Biochemist: How can a nanobody grip a site that mixes exposed strand backbone, hydrophobic patches and acidic side chains? The target is a zinc-ribbon domain-containing protein from unclassified Candidatus Bathyarchaeota.

Target sequence: MSEKHSKSIPTQKLTGMQVVNSKGAIIGIVKDLAINPTNREVFLLIETKEGGNIEISLTDVSSIEDVILLAKSESEPPTPPLSTQTTTATIACSTCGSSLPAHAKFCAKCGSHLK

Starting nanobody: EVQLQASGGGLVQAGGSLRLSCAASGRTFSTFGIAWFRQAPGKEREFVTAINWILDSTSYTDSVKGRFTISRDNAKNTVYLEMNSLKPEDTAVYYCATGQRYSYNRYRLANFYDYWGQGTQVTVSS

This is the structural model for those sequences.
């Protein structure tokens, strides 16, 4: 750890950092931060090796150390259901928006018929 | 402004196959990836599949997983959607889309993308 294990990083330190994906490929360097003022989502503005600029949400960053490591989670598709995959997919009730088991016939919250 | 061109649609019998193409102005895409959406008559536009060459990942909506395959050509200027075992429920106009920003929490949302191709009609007869 080159830093004193600080939990915050000044923006001037982020600028110029290399960005690496979870497979070890160098993506580019950080140019700036961008903020969506409506939902306050924060993005890294990255100049890629191919000469373009892209923005990657900070929620897709795994770690920030000597380089910025991008998360692997987007690259792991859902595993096929196994015998213990009983956490059912959910559906939203079209009437009240409640999250329900995918096979629900009625909304447990509002009582609407779903099928 | 990125101009996308989606092509390859057509009429096919159930169980058949089609390959759709999405190209960006004859060059390597300068974005993070491409998503395919489709819109059936009377329905909202829905996510189908996406490829992200920054994160080196692909993803599929459940109803097409195992039947559809998204890929990028070696020249990095075309994205393909191979559609196999087609069903009448796959009938829709298919659109490819891209943008300058990526978010795991938003990439399946149509309104997250800034640039869209013209759609290509896929019709699957029973």
């Amino acid at each position: 750890m080159s830093e004193k294990h600080s939990k915050s990083i000044p923006t001037q330190k982020l600028t110029g950092m290399q960005v690496v994906n979870s497979k070890g490929a160098i993506i580019g360097i950080v140019k700036d931060l961008a903020i969506n003022p409506t939902n306050r989502e924060v993005f890294l503005l990255i100049e890629t090796k191919e000469g373009g600029n892209i923005e990657i949400s900070l929620t897709d960053v795994s770690s920030i150390e000597d380089v910025i490591l991008l998360a692997k989670s987007e690259s792991e598709p859902p595993t096929p259901p196994l015998s213990t995959q009983t956490t059912t997919a959910t559906i939203a009730c079209s009437t009240c928006g409640s999250s329900l088991p995918a096979h629900a016939k009625f909304c447990a919250k509002c009582g609407s018929h779903l099928k | 402004e990125v101009q996308l061109q989606a092509s390859g649609g057509g009429l096919v019998q159930a169980g058949g196959s089609l390959r759709l193409s999405c190209a960006a102005s004859g060059r390597t895409f300068s974005t993070f990836g491409i998503a395919w959406f489709r819109q059936a008559p009377g329905k909202e536009r829905e996510f189908v599949t996406a490829i992200n060459w920054i994160l080196d990942s692909t993803s599929y909506t459940d109803s097409v997983k195992g039947r559809f395959t998204i890929s990028r050509d070696n020249a990095k200027n075309t994205v393909y959607l191979e559609m196999n075992s087609l069903k009448p429920e796959d009938t829709a106009v298919y659109y490819c889309a891209t943008g300058q920003r990526y978010s795991y929490n938003r990439y399946r949302l149509a309104n997250f993308y800034d640039y869209w191709g013209q759609g290509t009609q896929v019709t699957v007869s029973s």

Structural biologist: All structures and binding changes here are computational predictions, not observations. Initially, the binder's CDR3 pairs with the backbone of target Glu55 and Ser57, while CDR2 covers target Ile27, Ile54 and Leu70. Each design is compared with the best so far, the working design.

Biochemist: What does D56E+N105R do? In the binder, CDR2's Asp56 forms a salt bridge with target Lys23, and CDR3's Asn105 grazes target Thr59.

Structural biologist: The predicted effect is negative. No reliable binding arrangement emerges, so contacts cannot explain why.

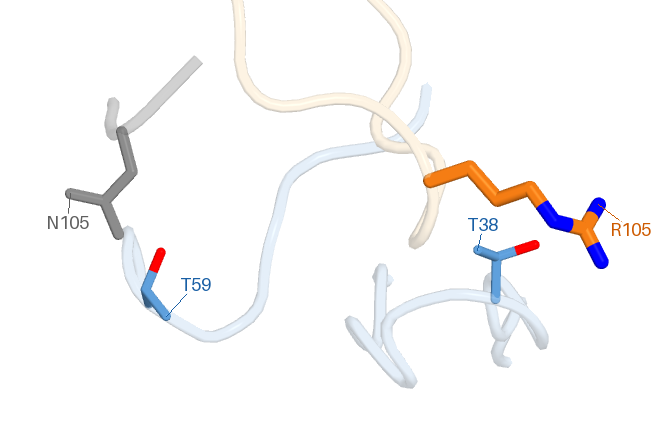
N105R is overlaid on the earlier pose near target Thr38 and Thr59, with the old side chain gray, the new orange and target residues blue. These views use one predicted model apiece and draw its polar contacts as dashes; the description keeps to bonds found in a majority of the models.

Biochemist: And L55Q+Y104R+N105R? Leu55 rests on target Leu70; Tyr104 touches target Glu74, and its backbone hydrogen-bonds to target Asp60.

Structural biologist: The predicted effect is strongly negative, with no dependable pose. Making a hydrophobic contact polar may contribute.

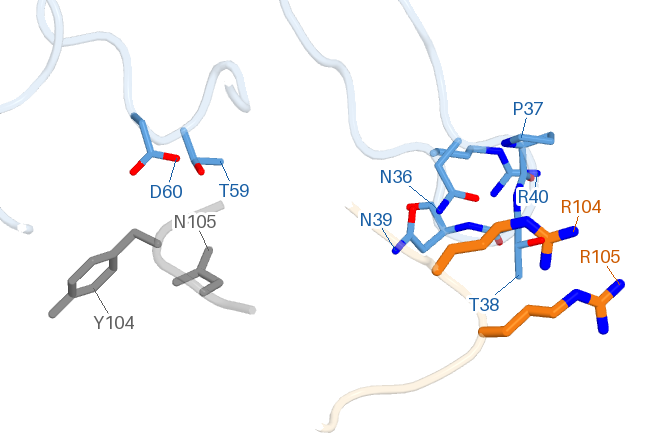
Y104R+N105R is overlaid on the earlier pose near target Asn39, Thr59 and Asp60.

Biochemist: What about S59K+Q100N+Y107H? Ser59 in CDR2 and Tyr107 in CDR3 brush target Glu74, while Gln100 pairs backbones with target Glu55.

Structural biologist: A large positive predicted effect makes this the working design. The binder shifts: Lys59 hydrogen-bonds to target Glu74's backbone, Asn100 keeps the pairing, and His107 has no lasting contact. Binder Ser103 gains target Phe43, while Tyr104 leaves target Glu74. Lysine's reach and charge may suit this acidic loop, but no mutation is isolated.

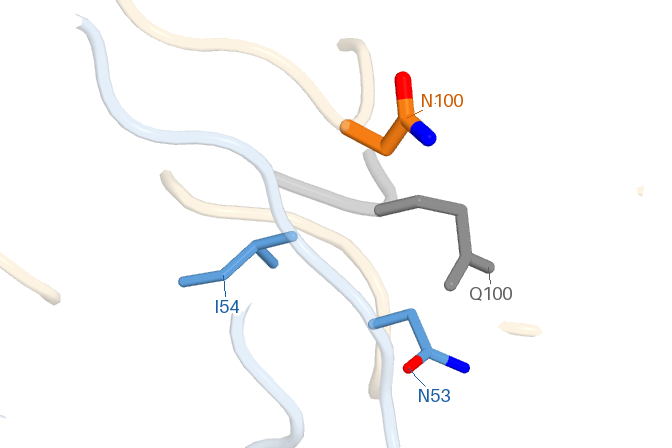
Q100N appears beside target Asn53 and Ile54.

Biochemist: How does K59S+N100R+N105R fare? It alters those backbone-bonding residues at 59 and 100, plus the asparagine near target Thr59.

Structural biologist: Its predicted effect is strongly negative, and its placement uncertain. Losing lysine's bond could matter, though every design containing Arg105 does poorly.

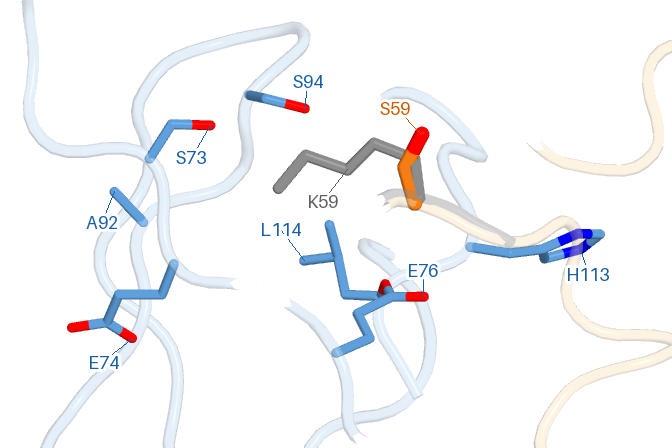
K59S is overlaid on the earlier pose near target Ser73, Glu74 and Glu76.

Biochemist: And S30Q+S103Y+Y104V? CDR1's Ser30 hydrogen-bonds to target Asn53's backbone, Ser103 meets target Glu41 and Phe43, and Tyr104's backbone bonds to target Asp60.

Structural biologist: Strongly negative in prediction, without a trustworthy pose. Larger residues may not fit where the serines make short polar contacts.

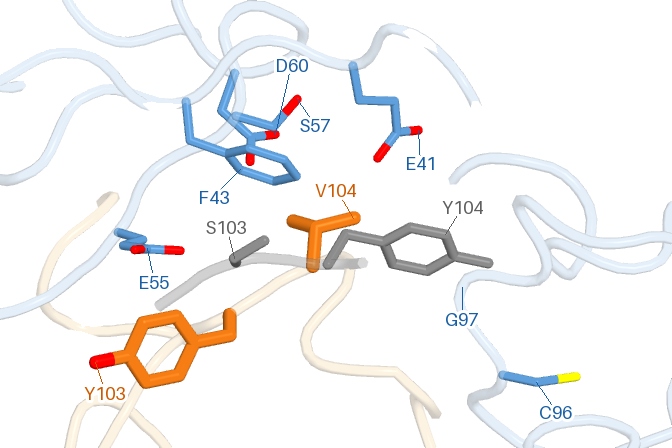
S103Y+Y104V is shown with target Glu41, Phe43 and Asp60.

Biochemist: What of D56E+S57E? Asp56 pairs with target Lys23, and Ser57 lies against target Ser73.

Structural biologist: The predicted effect is large and negative. In a shifted pose, Glu57 gains hydrogen bonds to target Ser73, while Glu56 contacts target Lys23 without the salt bridge. Extra negative charge near target Glu74 and Glu76 may outweigh the new bonds.

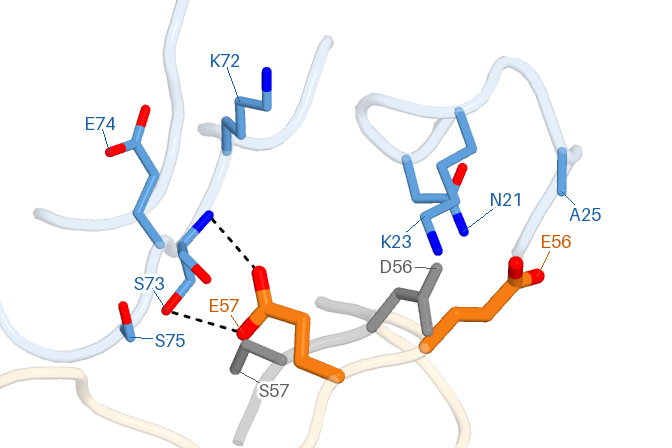
D56E+S57E is shown with target Lys23, Ser73 and Glu74.

Biochemist: And I54T+S103A? Binder Ile54 nestles against target Ile27, Ile54 and Ile56; Ser103 hydrogen-bonds to target Glu41.

Structural biologist: A strongly negative effect is predicted, with no credible pose. Threonine offers less hydrophobic surface and alanine lacks a hydroxyl, so either could be responsible.

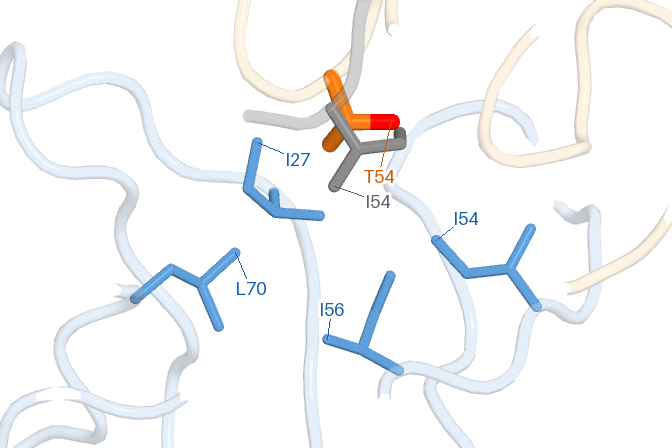
I54T is overlaid on the earlier pose among target Ile27, Ile54, Ile56 and Leu70.

Biochemist: What about N105I+R106N+R108S in CDR3? Asn105 skims target Thr59, Arg106 forms a salt bridge with target Glu41, and Arg108 has no regular partner.

Structural biologist: The predicted effect is strongly negative, and the pose unresolved. Removing positive charge plausibly hurts against this acidic surface.

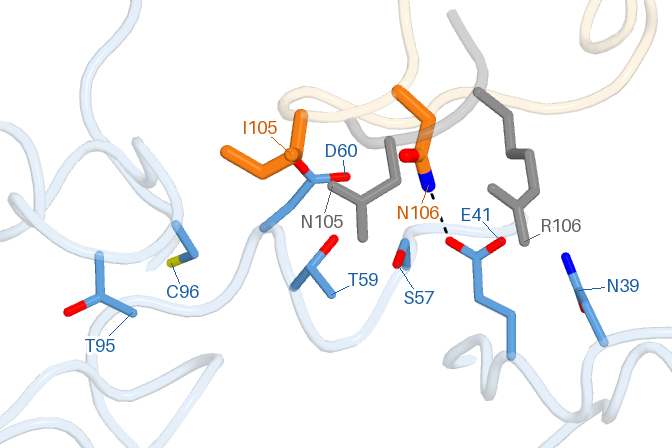
N105I+R106N appears with target Asn39, Glu41 and Thr59.

Biochemist: And F29T+F112M? CDR1's Phe29 lies on target Gly52, and CDR3's Phe112 on target Phe43.

Structural biologist: The predicted effect is roughly neutral, so the working design stays. Thr29 meets target Glu50, while Met112 and Ser103 lose target Phe43. Binder Arg101 gains a salt bridge to target Glu55 and Arg106 touches target Asn39, perhaps compensating.

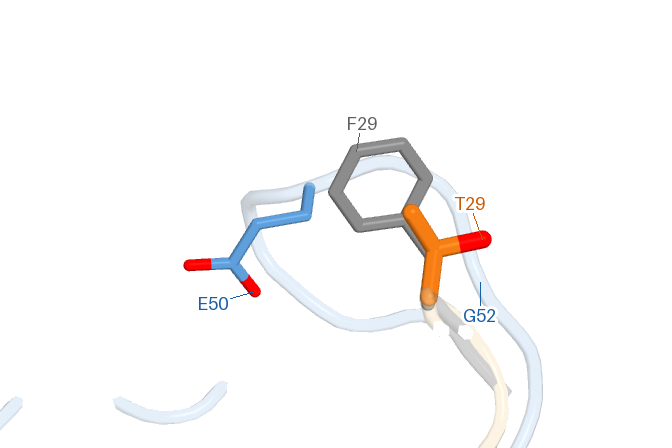
F29T is shown beside target Glu50 and Gly52.

Biochemist: What does F29S+L55F do, changing the residues on target Gly52 and Leu70?

Structural biologist: Its predicted effect is positive, and both mutations carry forward. The pose shifts, leaving Ser29 with only glancing contacts, while Phe55 spans target Ile56, Asp60, Leu70 and Ser73. The ring may fill this patch better, offsetting lost CDR3 packing on target Asp60 and Phe43, though Ser29 could also contribute.

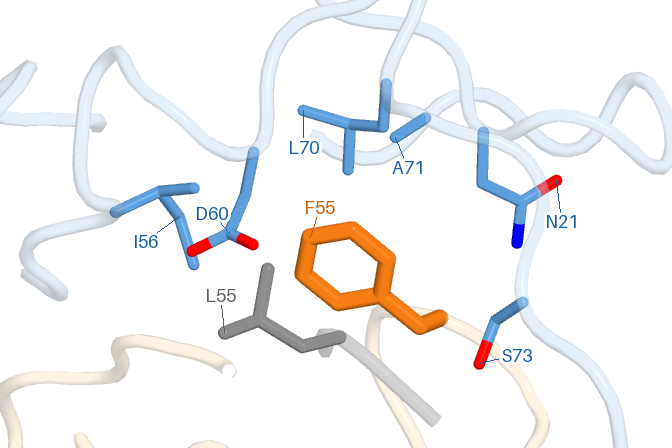
L55F appears among target Ile56, Asp60, Leu70 and Ser73.

Biochemist: And S57G+Y102V+L109Q? Binder Ser57 hydrogen-bonds to target Ser73, Tyr102 pairs with the target strand and touches its Ile56, and Leu109 lacks a stable contact.

Structural biologist: Here the predicted effect is negative. Val102 preserves the strand contacts and Gln109 stays unengaged, but Gly57 loses the hydrogen bond and Phe112 leaves target Phe43. Those losses may explain it.

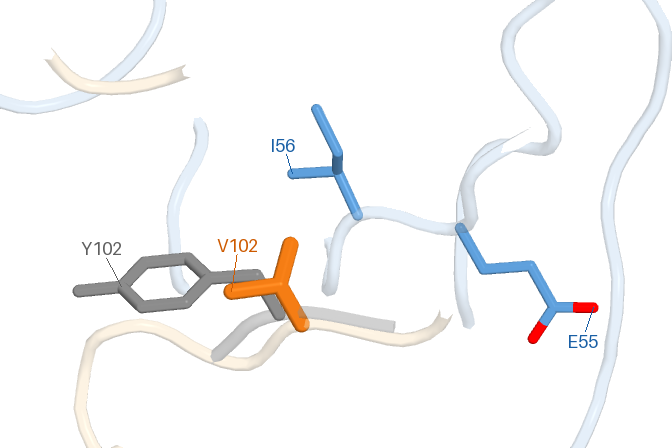
Y102V is shown by target Glu55 and Ile56, with the old binder overlaid on the new pose.

Biochemist: How about K59H+Y102H? Lys59 reaches target Glu74 and Glu76, and Tyr102 lies along the strand.

Structural biologist: The prediction is a large negative effect, with no settled pose. Histidine, shorter and mostly neutral, may replace lysine poorly, but the mutations cannot be separated.

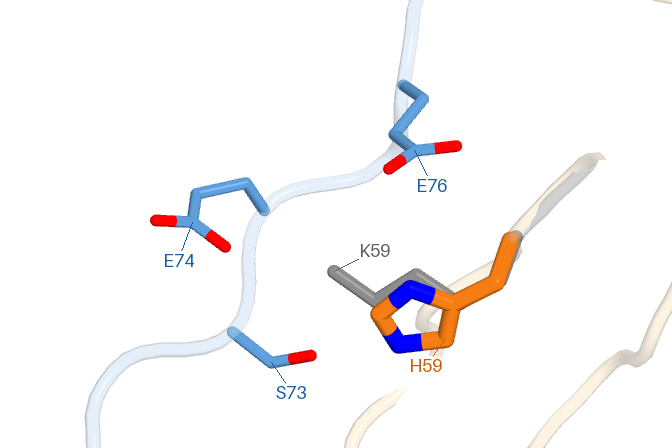
K59H is overlaid on the earlier pose near target Ser73, Glu74 and Glu76.

Biochemist: And F55Y+T58K? Phe55 covers the patch around target Leu70, and Thr58's backbone bonds to target Ser75 and Glu76.

Structural biologist: The predicted effect is strongly negative. Tyr55 keeps the packing and adds a hydrogen bond to target Asp60's backbone, while Lys58 loses the bond to target Glu76. That loss, or the cost of burying a hydroxyl, may dominate.

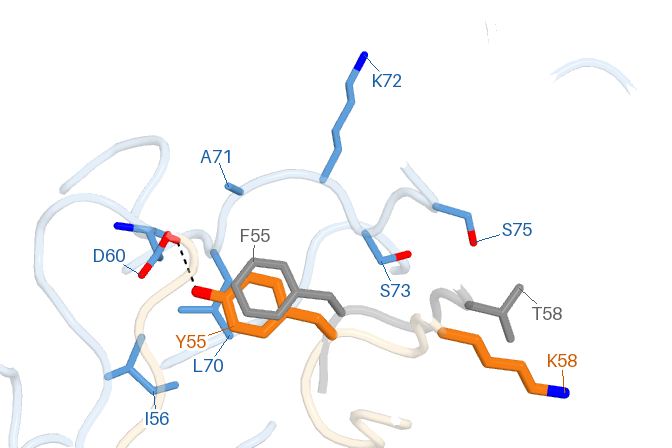
F55Y+T58K appears with target Asp60, Leu70 and Ser75.

Biochemist: What about D56E+N100K? Asp56 still pairs with target Lys23, and Asn100 with target Glu55's backbone.

Structural biologist: The predicted effect is positive, giving a new working design. Glu56 trades the salt bridge for hydrogen bonds to target Asn21 and, through its backbone, Lys23. Lys100 keeps the pairing, and Arg101 gains a salt bridge to target Glu55. Added positive charge may help; Glu56 also appears in losing designs, so its own value is unclear.

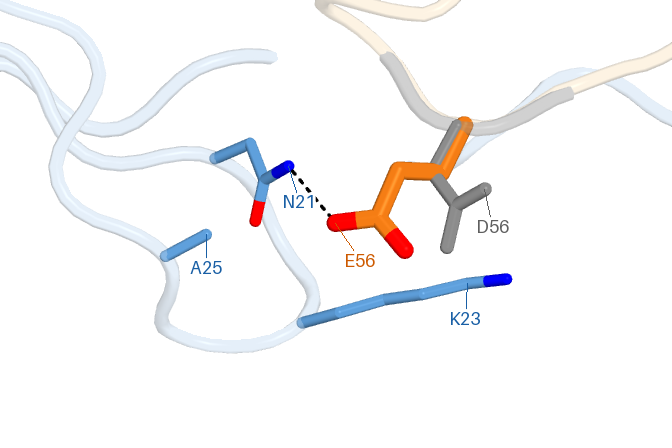
D56E is shown with target Asn21, Lys23 and Ala25.

Biochemist: And S29N+F55T+R101F? Ser29 now touches target Glu50, Phe55 covers its patch, and Arg101 meets target Phe43 and Glu55.

Structural biologist: A large negative effect is predicted. The binder moves, Asn29 makes only faint contacts, and Thr55 leaves the patch for target Ser73. Phe101 keeps the packing without the salt bridge. Both hydrophobic coverage and charge pairing probably suffer.

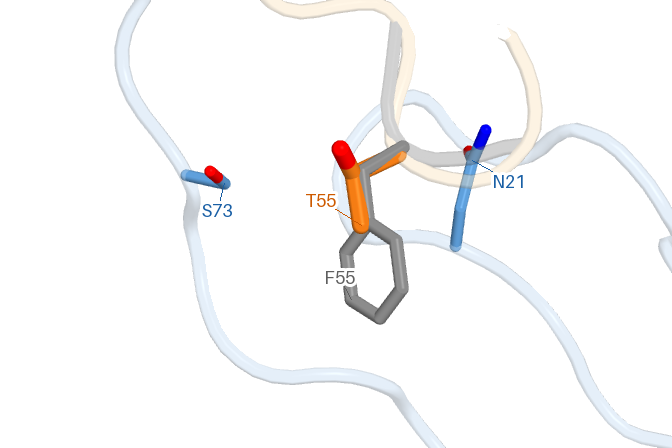
F55T is shown near target Asn21 and Ser73, with the old binder overlaid on the new pose.

Biochemist: What does F55L+E56D do? Phe55 touches target Ile56, Asp60 and Leu70; Glu56 bonds to target Asn21 and Lys23.

Structural biologist: Its predicted effect is negative. Asp56 recovers its salt bridge and Lys100 gains one with target Glu55, but Leu55 misses target Ile56, the bond to target Asn21 disappears, and framework Lys65 loses target Glu76. Reduced coverage at 55 may contribute.

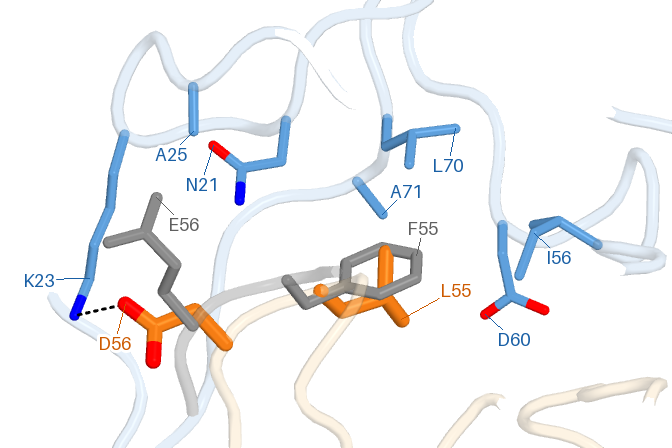
F55L+E56D appears with target Asn21, Lys23, Ile56 and Leu70.

Biochemist: Which design is best overall?

Structural biologist: The one carrying F29S+L55F+D56E+S59K+Q100K+Y107H. Its predicted effect relative to the start is strongly positive, with a confidently modelled interface.

Final sequence: EVQLQASGGGLVQAGGSLRLSCAASGRTSSTFGIAWFRQAPGKEREFVTAINWIFESTKYTDSVKGRFTISRDNAKNTVYLEMNSLKPEDTAVYYCATGKRYSYNRHRLANFYDYWGQGTQVTVSS

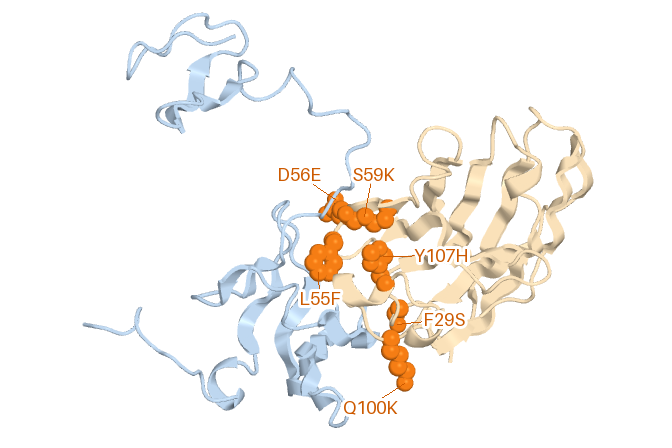
The whole complex shows the target pale blue, the binder pale orange, and side chains changed from the start as orange spheres.

Biochemist: So what does this target want?

Structural biologist: The predictions favor backbone pairing through binder positions 100 and 102, with Arg101 and Arg106 meeting target glutamates and a small polar residue at 103. In CDR2, they favor hydrophobic Ile54 and Phe55, Ser57 beside target Ser73, and Lys59 reaching the acidic loop. Binder positions 29 and 112 appear more tolerant. They disfavor designs with polar replacements at 54 or 55, acid at 57, arginine at 105, or loss of those contacting cations. Because mutations come in groups, each preference remains an inference.